User: The target is a NodB homology domain-containing protein from Agaricomycetes: MLVKYLLSAFLATFVTASPTVQRRQALARVVTSCVNPNTAALTIDDGPYVYLYDVSKALVAANATGTFFFNGNNYACIYDPDSIKRVQYAYSHGHQIGSHTWSHSDLTTLSWDNIHNEMWLVEQALQRIIGVTPAFMRPPYGNYNDLVRQASAIRGQVLALWDFDSGDSTGSTPAQSEAAYTQLIARHPSNILALNHETEETTAHQVLPFAIQKLQAAGYRLVSLAECTGLPAYQSVGAPGTPDSTWHC

The starting minibinder is: MADFSGLSREELEALMDELVKAFSAAHESGDFESFFEQYGFEDQEDSLEYAFETFRELFDAWHERKNAAAQ

Here is the predicted structure of the unmutated complex.
């Protein structure tokens, strides 16, 4: 009798207590580095694209987790049947999914309503395809201002920058990107937040397999951005939707 | 929770423009208390969180109106 009342009160307390929503600041937090020592977050932008499967396979084979920042309509439309499969594949293999905006426009050139639209459309797509609301966004080109941070605070998303750029989207050859990773690892920083792009074939097939091996050999744990920063990966996790005719770019 | 169901898309856009300007001004000046009082947020347990939920509901209502024409 008494134990049942205590368990009921305990369960009612947990059931009636909403998850504590972390108080938002007027401007969204900007994260440029990990917090946890001996962690590396390999972050991968501009997908979902054709090389995603190979990036995920390289990570999974190494018992590592990646973080993908997806666009809605950049190299591909996120609602294309193949794109939906790629988003589901990355998520189901344990990688963190974040937002890279709808069109990959420079958000600092947009009005407040268009910044919100760029973020909202990706939120809708991720809710539909994998049932999540992302807690992180990466602004295209790393460009942001106070208006972008205000919009992101309203959307509940943290801005993710980086403290290491592989150079894969800015003219580095694979060998140059690998040399940059080698020099980074030789300095052995406490943690690493690395920028890469899955839309570069050589990144997927040369640079990332090299970086995974070298980082782990140097003692880094390859973890999600959420884990390396100690922040939640998602604002919510629920059931995905069923495709219909509204799923288009 | 605010109810935007009676507003047209144009009315939502006008409200968004007003709130964006007022919030941006509050942020630039650092005077959020006046902003909260102007819009009746000062009586909430967390005025900033309540304002953000209100903005999200407003923008989501606007997106619903905008996207309905595509169906």
């Amino acid at each position: 009798m008494l134990v049942k009342y205590l368990l009921s009160a305990f369960l009612a307390t947990f059931v009636t207590a909403s998850p504590t929503v972390q108080r938002r600041q007027a401007l969204a937090r900007v994260v440029t580095s990990c917090v946890n020592p001996n962690t590396a977050a390999l972050t991968i932008d501009d997908g979902p694209y054709v090389y995603l499967y190979d990036v995920s396979k390289a990570l999974v084979a190494a018992n590592a987790t990646g973080t993908f920042f997806f666009n809605g309509n950049n190299y591909a439309c996120i609602y294309d049947p193949d794109s939906i499969k790629r988003v589901q594949y990355a998520y189901s293999h344990g990688h963190q999914i974040g937002s890279h905006t709808w069109s990959h426009s420079d958000l600092t050139t947009l009005s407040w309503d268009n910044i919100h639209n760029e973020m909202w459309l990706v939120e809708q797509a991720l809710q539909r395809i994998i049932g999540v609301t992302p807690a992180f966004m990466r602004p295209p080109y790393g460009n942001y201002n106070d208006l972008v941070r205000q919009a992101s605070a309203i959307r509940g998303q943290v801005l993710a920058l980086w403290d290491f750029d592989s150079g894969d989207s800015t003219g580095s050859t694979p060998a140059q990107s690998e040399a940059a990773y080698t020099q980074l690892i030789a300095r052995h920083p406490s943690n690493i937040l690395a920028l890469n792009h899955e839309t570069e074939e050589t990144t997927a097939h040369q640079v990332l397999p090299f970086a995974i091996q070298k980082l782990q050999a140097a003692g880094y744990r390859l973890v999600s951005l959420a884990e390396c920063t100690g922040l939640p990966a998602y604002q919510s996790v629920g059931a995905p939707g069923t495709p219909d005719s509204t799923w288009h770019c | 929770m605010a109810d935007f169901s009676g507003l047209s898309r144009e009315e939502l856009e006008a409200l968004m423009d007003e709130l964006v300007k007022a919030f941006s001004a509050a942020h630039e000046s650092g005077d959020f208390e006046s902003f909260f009082e102007q819009y009746g947020f000062e009586d909430q347990e967390d005025s900033l969180e309540y304002a953000f939920e209100t903005f999200r509901e407003l923008f989501d209502a606007w997106h619903e109106r905008k996207n309905a024409a595509a169906q």

How does it sit?

Advisor: Every structure and binding effect here is a prediction, not a measurement. The binder's third helix lies along the target's R24 to A26 loop, I154, R155 and the helix running from W112 to W120. Its first helix reaches target W112, Q150 and L27. Each trial edits the best binder so far, the parent sequence.

User: Binder L48 rests against target Q25 and A26. Would L48I hurt the binder's grip?

Advisor: No, predicted binding holds about steady. I48 touches target R24 and A26, so the two similar hydrophobic side chains seem to do comparable work. The parent sequence keeps L48.

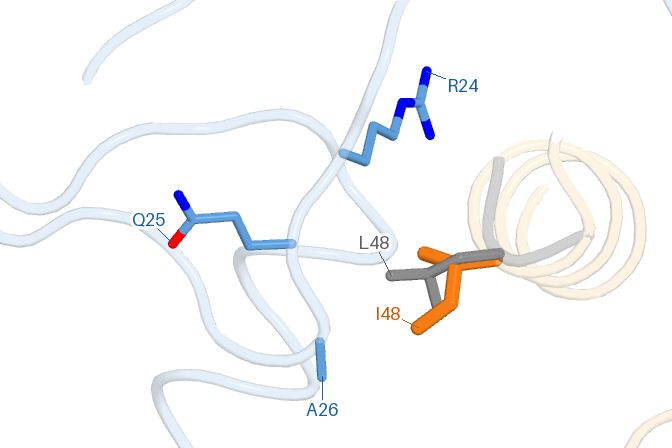
L48I near target R24, Q25 and A26, with the old side chain gray, the new one orange and target residues blue. Dashes in these pictures mark polar contacts in a single prediction; the description keeps to bonds found in a majority of the models.

User: Binder F59 contacts target W112 and H116, H63 hydrogen-bonds to N117 and touches W120, and K66 grazes N117. Assess whether F59S, H63N and K66N together damage binding.

Advisor: They do; predicted binding suffers, and no reliable pose emerges. Removing two rings probably strips packing from the target's aromatic patch, though the edits aren't separated.

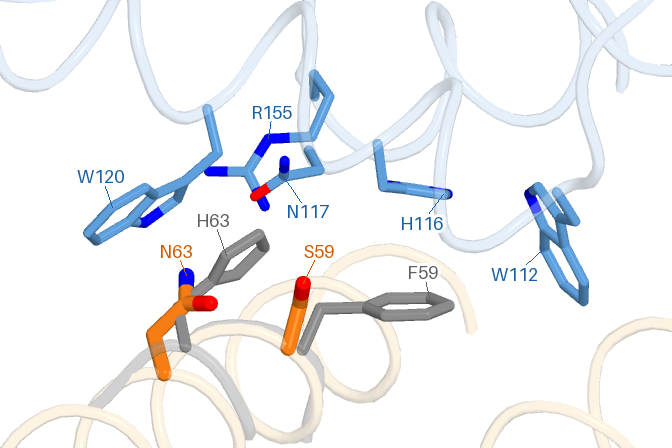
H63N and F59S near target W112, H116, N117 and W120.

User: Binder V20 touches target W112, F52 spans R24 to A26, A153 and I154, and D60 bonds to W120 and R155. What are V20L, F52I and D60L likely to do?

Advisor: Likely diminish binding, with the modelled placement uncertain. Leucine cannot form D60's salt bridge or hydrogen bond, but either other edit could contribute.

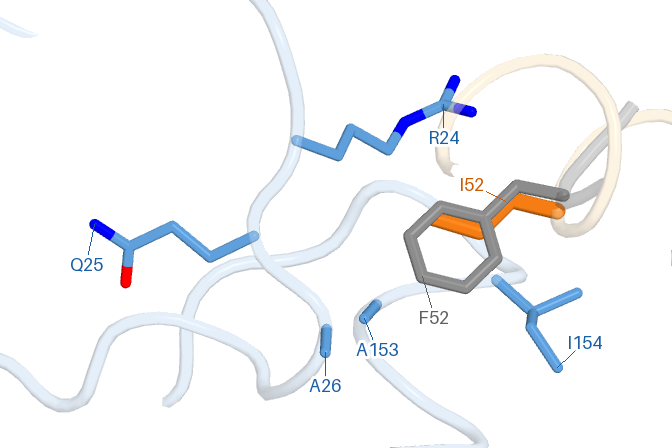
F52I near target R24, A153 and I154.

User: Binder F55 leans on target I154. Would F55R hurt the grip?

Advisor: Yes, it is predicted to weaken binding, leaving no dependable pose. A positive charge probably sits poorly against hydrophobic I154.

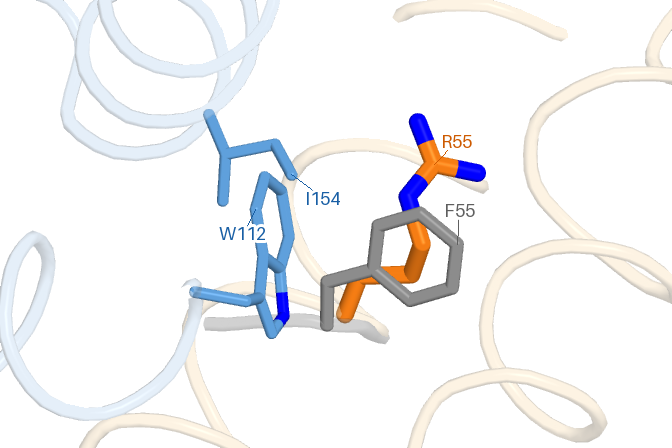
F55R near target W112 and I154.

User: Binder H27 touches target L27, F55 touches I154, and R56 lies against R155, close to R24, and hydrogen-bonds to Q235. Assess whether H27I, F55W and R56V damage binding.

Advisor: They do in the prediction, which finds no convincing arrangement. Valine cannot make the Q235 bond and tryptophan may crowd I154, but neither is tested alone.

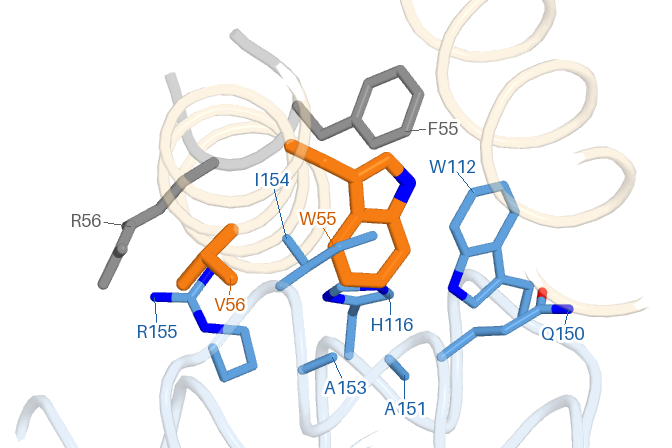
R56V and F55W near target A153, I154 and R155.

User: Binder V20 and F59 both meet target W112, and R56 reaches Q235. What are V20T, R56H and F59W likely to do?

Advisor: Likely diminish binding; the modelled pose is again unreliable. Histidine may be too short for Q235, or tryptophan too bulky beside W112.

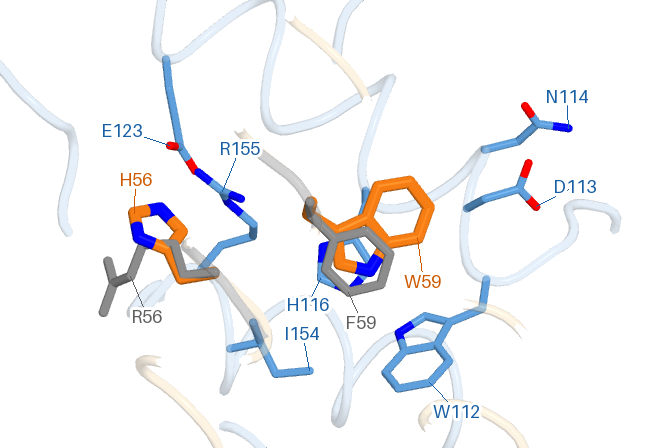
F59W and R56H near target W112, H116 and R155.

User: Binder F52 covers target R24 to A26, A153 and I154. Would F52L alone hurt the grip?

Advisor: No, predicted binding improves greatly, and this becomes the parent sequence. L52 touches just target R24 and I154. Elsewhere, binder E49 gains a hydrogen bond to R24's backbone, E42 a salt bridge with target K4, and F4 packing against target F10. The smaller hydrophobic side chain may let the whole binder settle better.

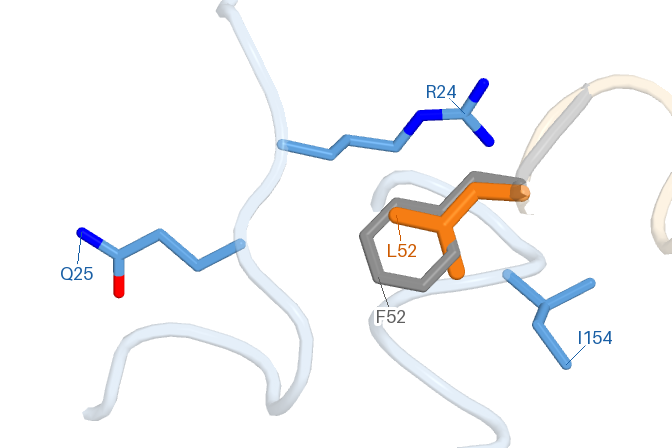
F52L near target R24, Q25 and I154.

User: Binder F23 now contacts target A26 and Q150, T54 contacts L11, and F55 contacts I154. Assess whether F23H, T54V and F55Q damage binding.

Advisor: They don't; predicted binding improves, and all three enter the parent sequence. H23 keeps the Q150 contact and hydrogen-bonds to A26's backbone, which phenylalanine cannot do. V54 grazes target L7, and neutral Q55 still rests on I154. Binder V20's backbone gains a bond to Q150, while binder L7 leaves target F10. The new hydrogen bonds may explain the gain, but no edit earns individual credit.

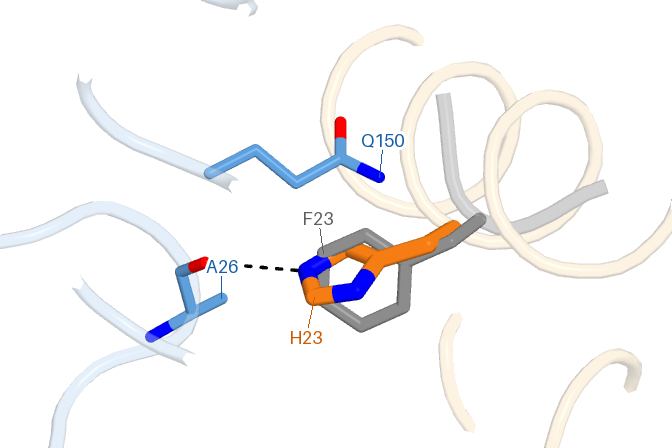
F23H near target A26 and Q150.

User: Binder F59 now sits against target H116 and I154. What's F59M likely to do?

Advisor: Likely diminish binding sharply, with no trustworthy pose. Methionine is hydrophobic too, so phenylalanine's flat, rigid shape probably matters. That fits the earlier losses involving serine and tryptophan.

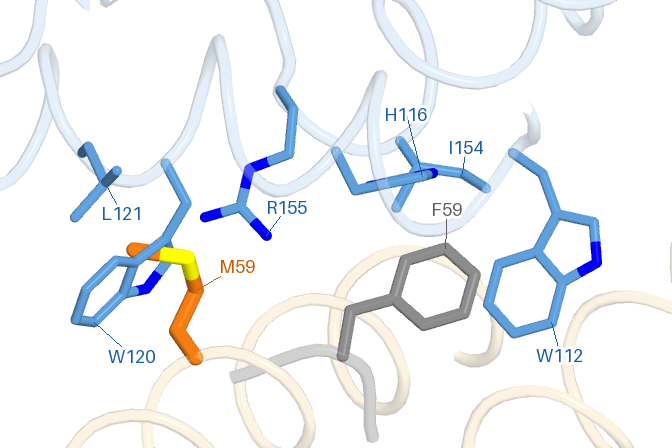
F59M near target W112, H116 and I154.

User: Binder M16 touches target W112, H27 touches L27, and W62 touches D113. Would M16A, H27D and W62Y hurt the grip?

Advisor: Yes, predicted binding weakens greatly, and the binder sits differently. A16 has no consistent partner, D27 meets target A17, and Y62 hydrogen-bonds to D113 and touches target M1. Losing the W112 and L27 contacts may be responsible.

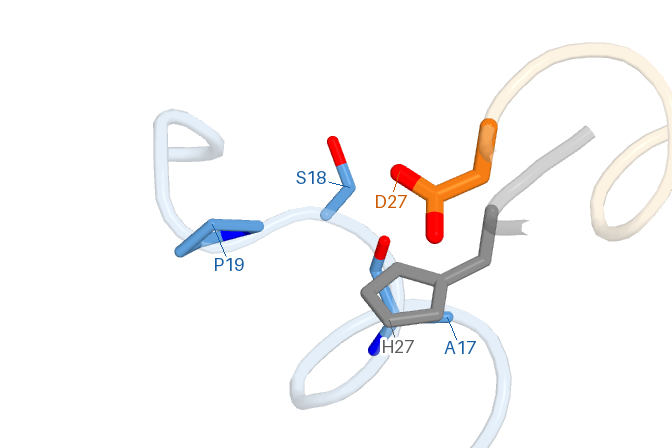
H27D near target A17, S18 and P19.

User: Binder L52 nestles among target R24, A153 and I154. Assess whether L52R damages binding.

Advisor: It does; predicted binding suffers badly, and no pose is convincing. Arginine likely brings charge into a hydrophobic spot while repelling R24.

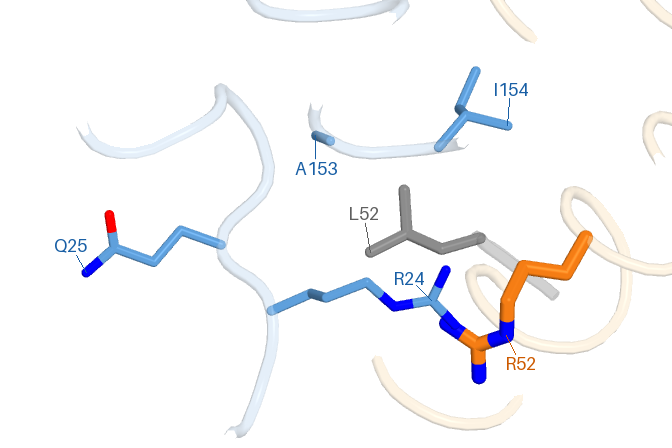
L52R near target R24, A153 and I154.

User: Binder H27 rests on target L27. What's H27D likely to do by itself?

Advisor: Likely diminish binding severely, leaving the placement uncertain. A short, charged side chain seems a poor substitute for a ring against leucine. This edit could alone account for the loss seen with M16A and W62Y.

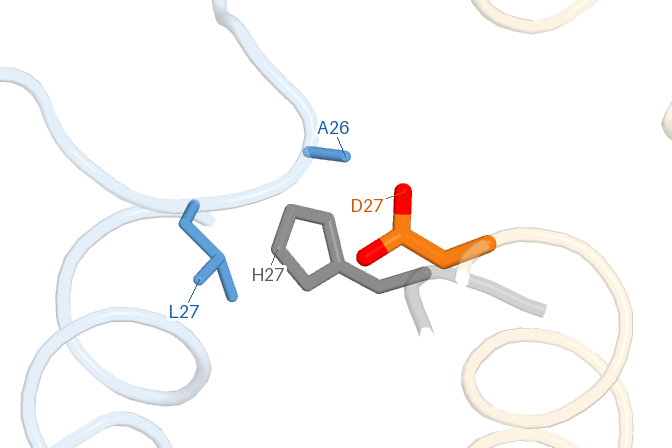
H27D near target A26 and L27.

User: Binder M1 has no regular partner, M16 touches target W112, and E49 forms a salt bridge and a backbone hydrogen bond with R24. Would M1F, M16F and E49A hurt the grip?

Advisor: Yes, predicted binding falls steeply, without a reliable pose. Alanine can make neither bond to R24, a plausible cause, although F16 might also crowd W112.

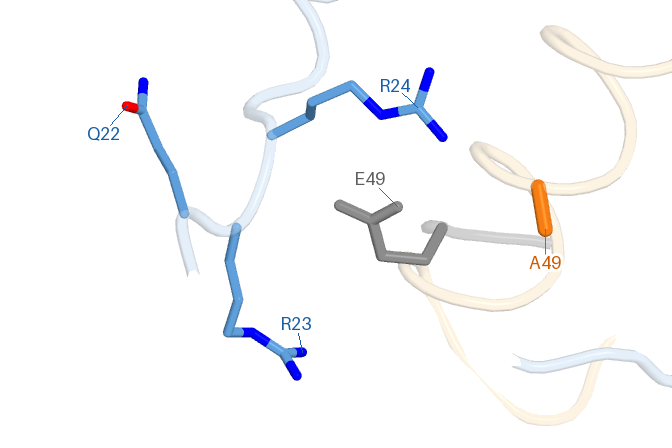
E49A near target Q22, R23 and R24.

User: Binder W62 contacts target D113, K66 brushes N114 and N117, and N67 brushes W120. Assess whether W62Y, K66R and N67Q damage binding.

Advisor: They don't; predicted binding improves, and the parent sequence takes all three. R66 forms a salt bridge with D113, hydrogen-bonds to N114 and rests on N117. Q67 lies against W120 and hydrogen-bonds to Q124, while Y62 only skims D113. Binder A2 and L7 also pick up target F14 and F10, though binder E13 nears the like-charged D113 and E49 loses its packing on R24. Longer reach at 66 and 67 probably helps, but the edits aren't isolated.

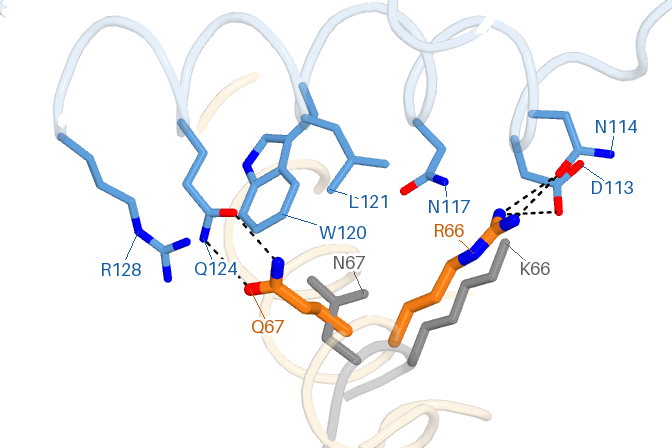
K66R and N67Q near target D113, N114, W120 and Q124.

User: Binder G40 grazes target K4, E53 pairs with R24, and R66 engages D113, N114 and N117. What are G40Y, E53H and R66H likely to do?

Advisor: Likely diminish binding greatly, with the binder modelled in another position. Neither histidine keeps a steady contact, and Y40 only brushes target F10 and L11. The lost salt bridges are plausible causes, though replacing glycine may also strain the binder's loop.

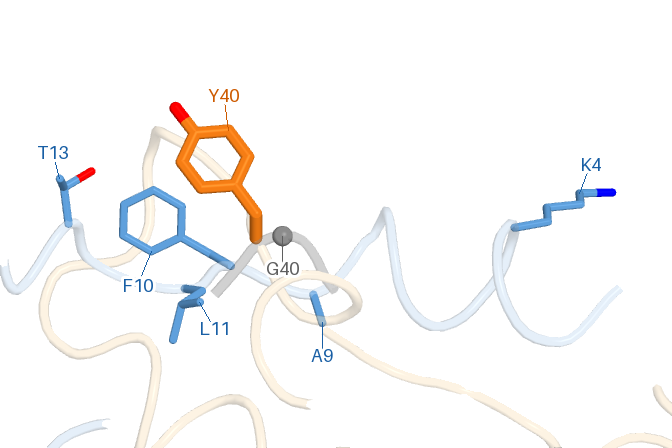
G40Y near target K4, F10 and L11.

User: In this parent sequence, binder L52 still meets target R24, A153 and I154. Would L52R hurt the grip here?

Advisor: Yes, predicted binding again drops sharply, with no dependable pose. The edits farther along the helix apparently cannot offset a positive charge beside R24.

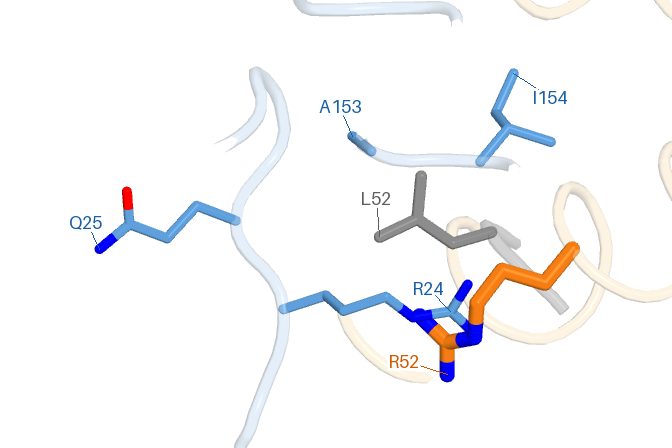
L52R near target R24, Q25, A153 and I154.

User: Which design is best overall?

Advisor: The one carrying F23H, F52L, T54V, F55Q, W62Y, K66R and N67Q. It is predicted to bind far better than the start, with a confidently modelled interface: MADFSGLSREELEALMDELVKAHSAAHESGDFESFFEQYGFEDQEDSLEYALEVQRELFDAYHERRQAAAQ

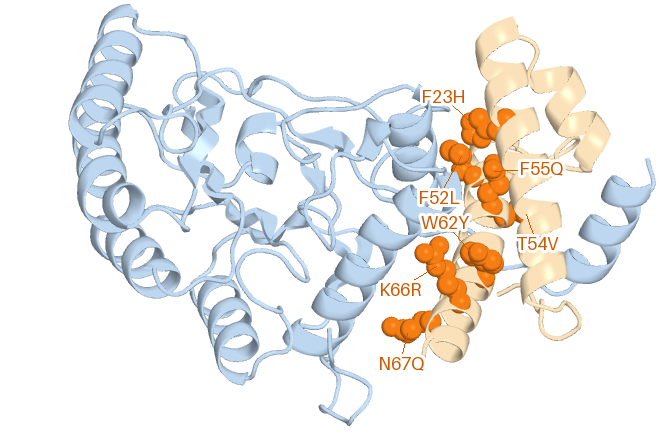
The final complex, with the target pale blue, the binder pale orange and side chains that differ from the start as orange spheres.

User: What does this target want from a binder?

Advisor: Single edits give the clearest evidence. The predictions favor leucine at binder position 52 against target R24, A153 and I154, phenylalanine at 59 against W112, H116 and I154, and histidine at 27 against L27. Position 48 accepts leucine or isoleucine.

Grouped edits suggest, less firmly, a polar surround. Acidic binder residues at 49 and 53 pair with target R24, and one at 60 with R155. Arginines at 56 and 66 reach Q235 and D113, while H23, H63 and Q67 hydrogen-bond to A26, N117 and Q124.

The predictions argue against arginine at binder 52 or 55, aspartate at 27, and replacing the ring at 59 with methionine. They favor keeping the salt bridges and fitting each hydrophobic side chain to its space, even when that means a smaller one.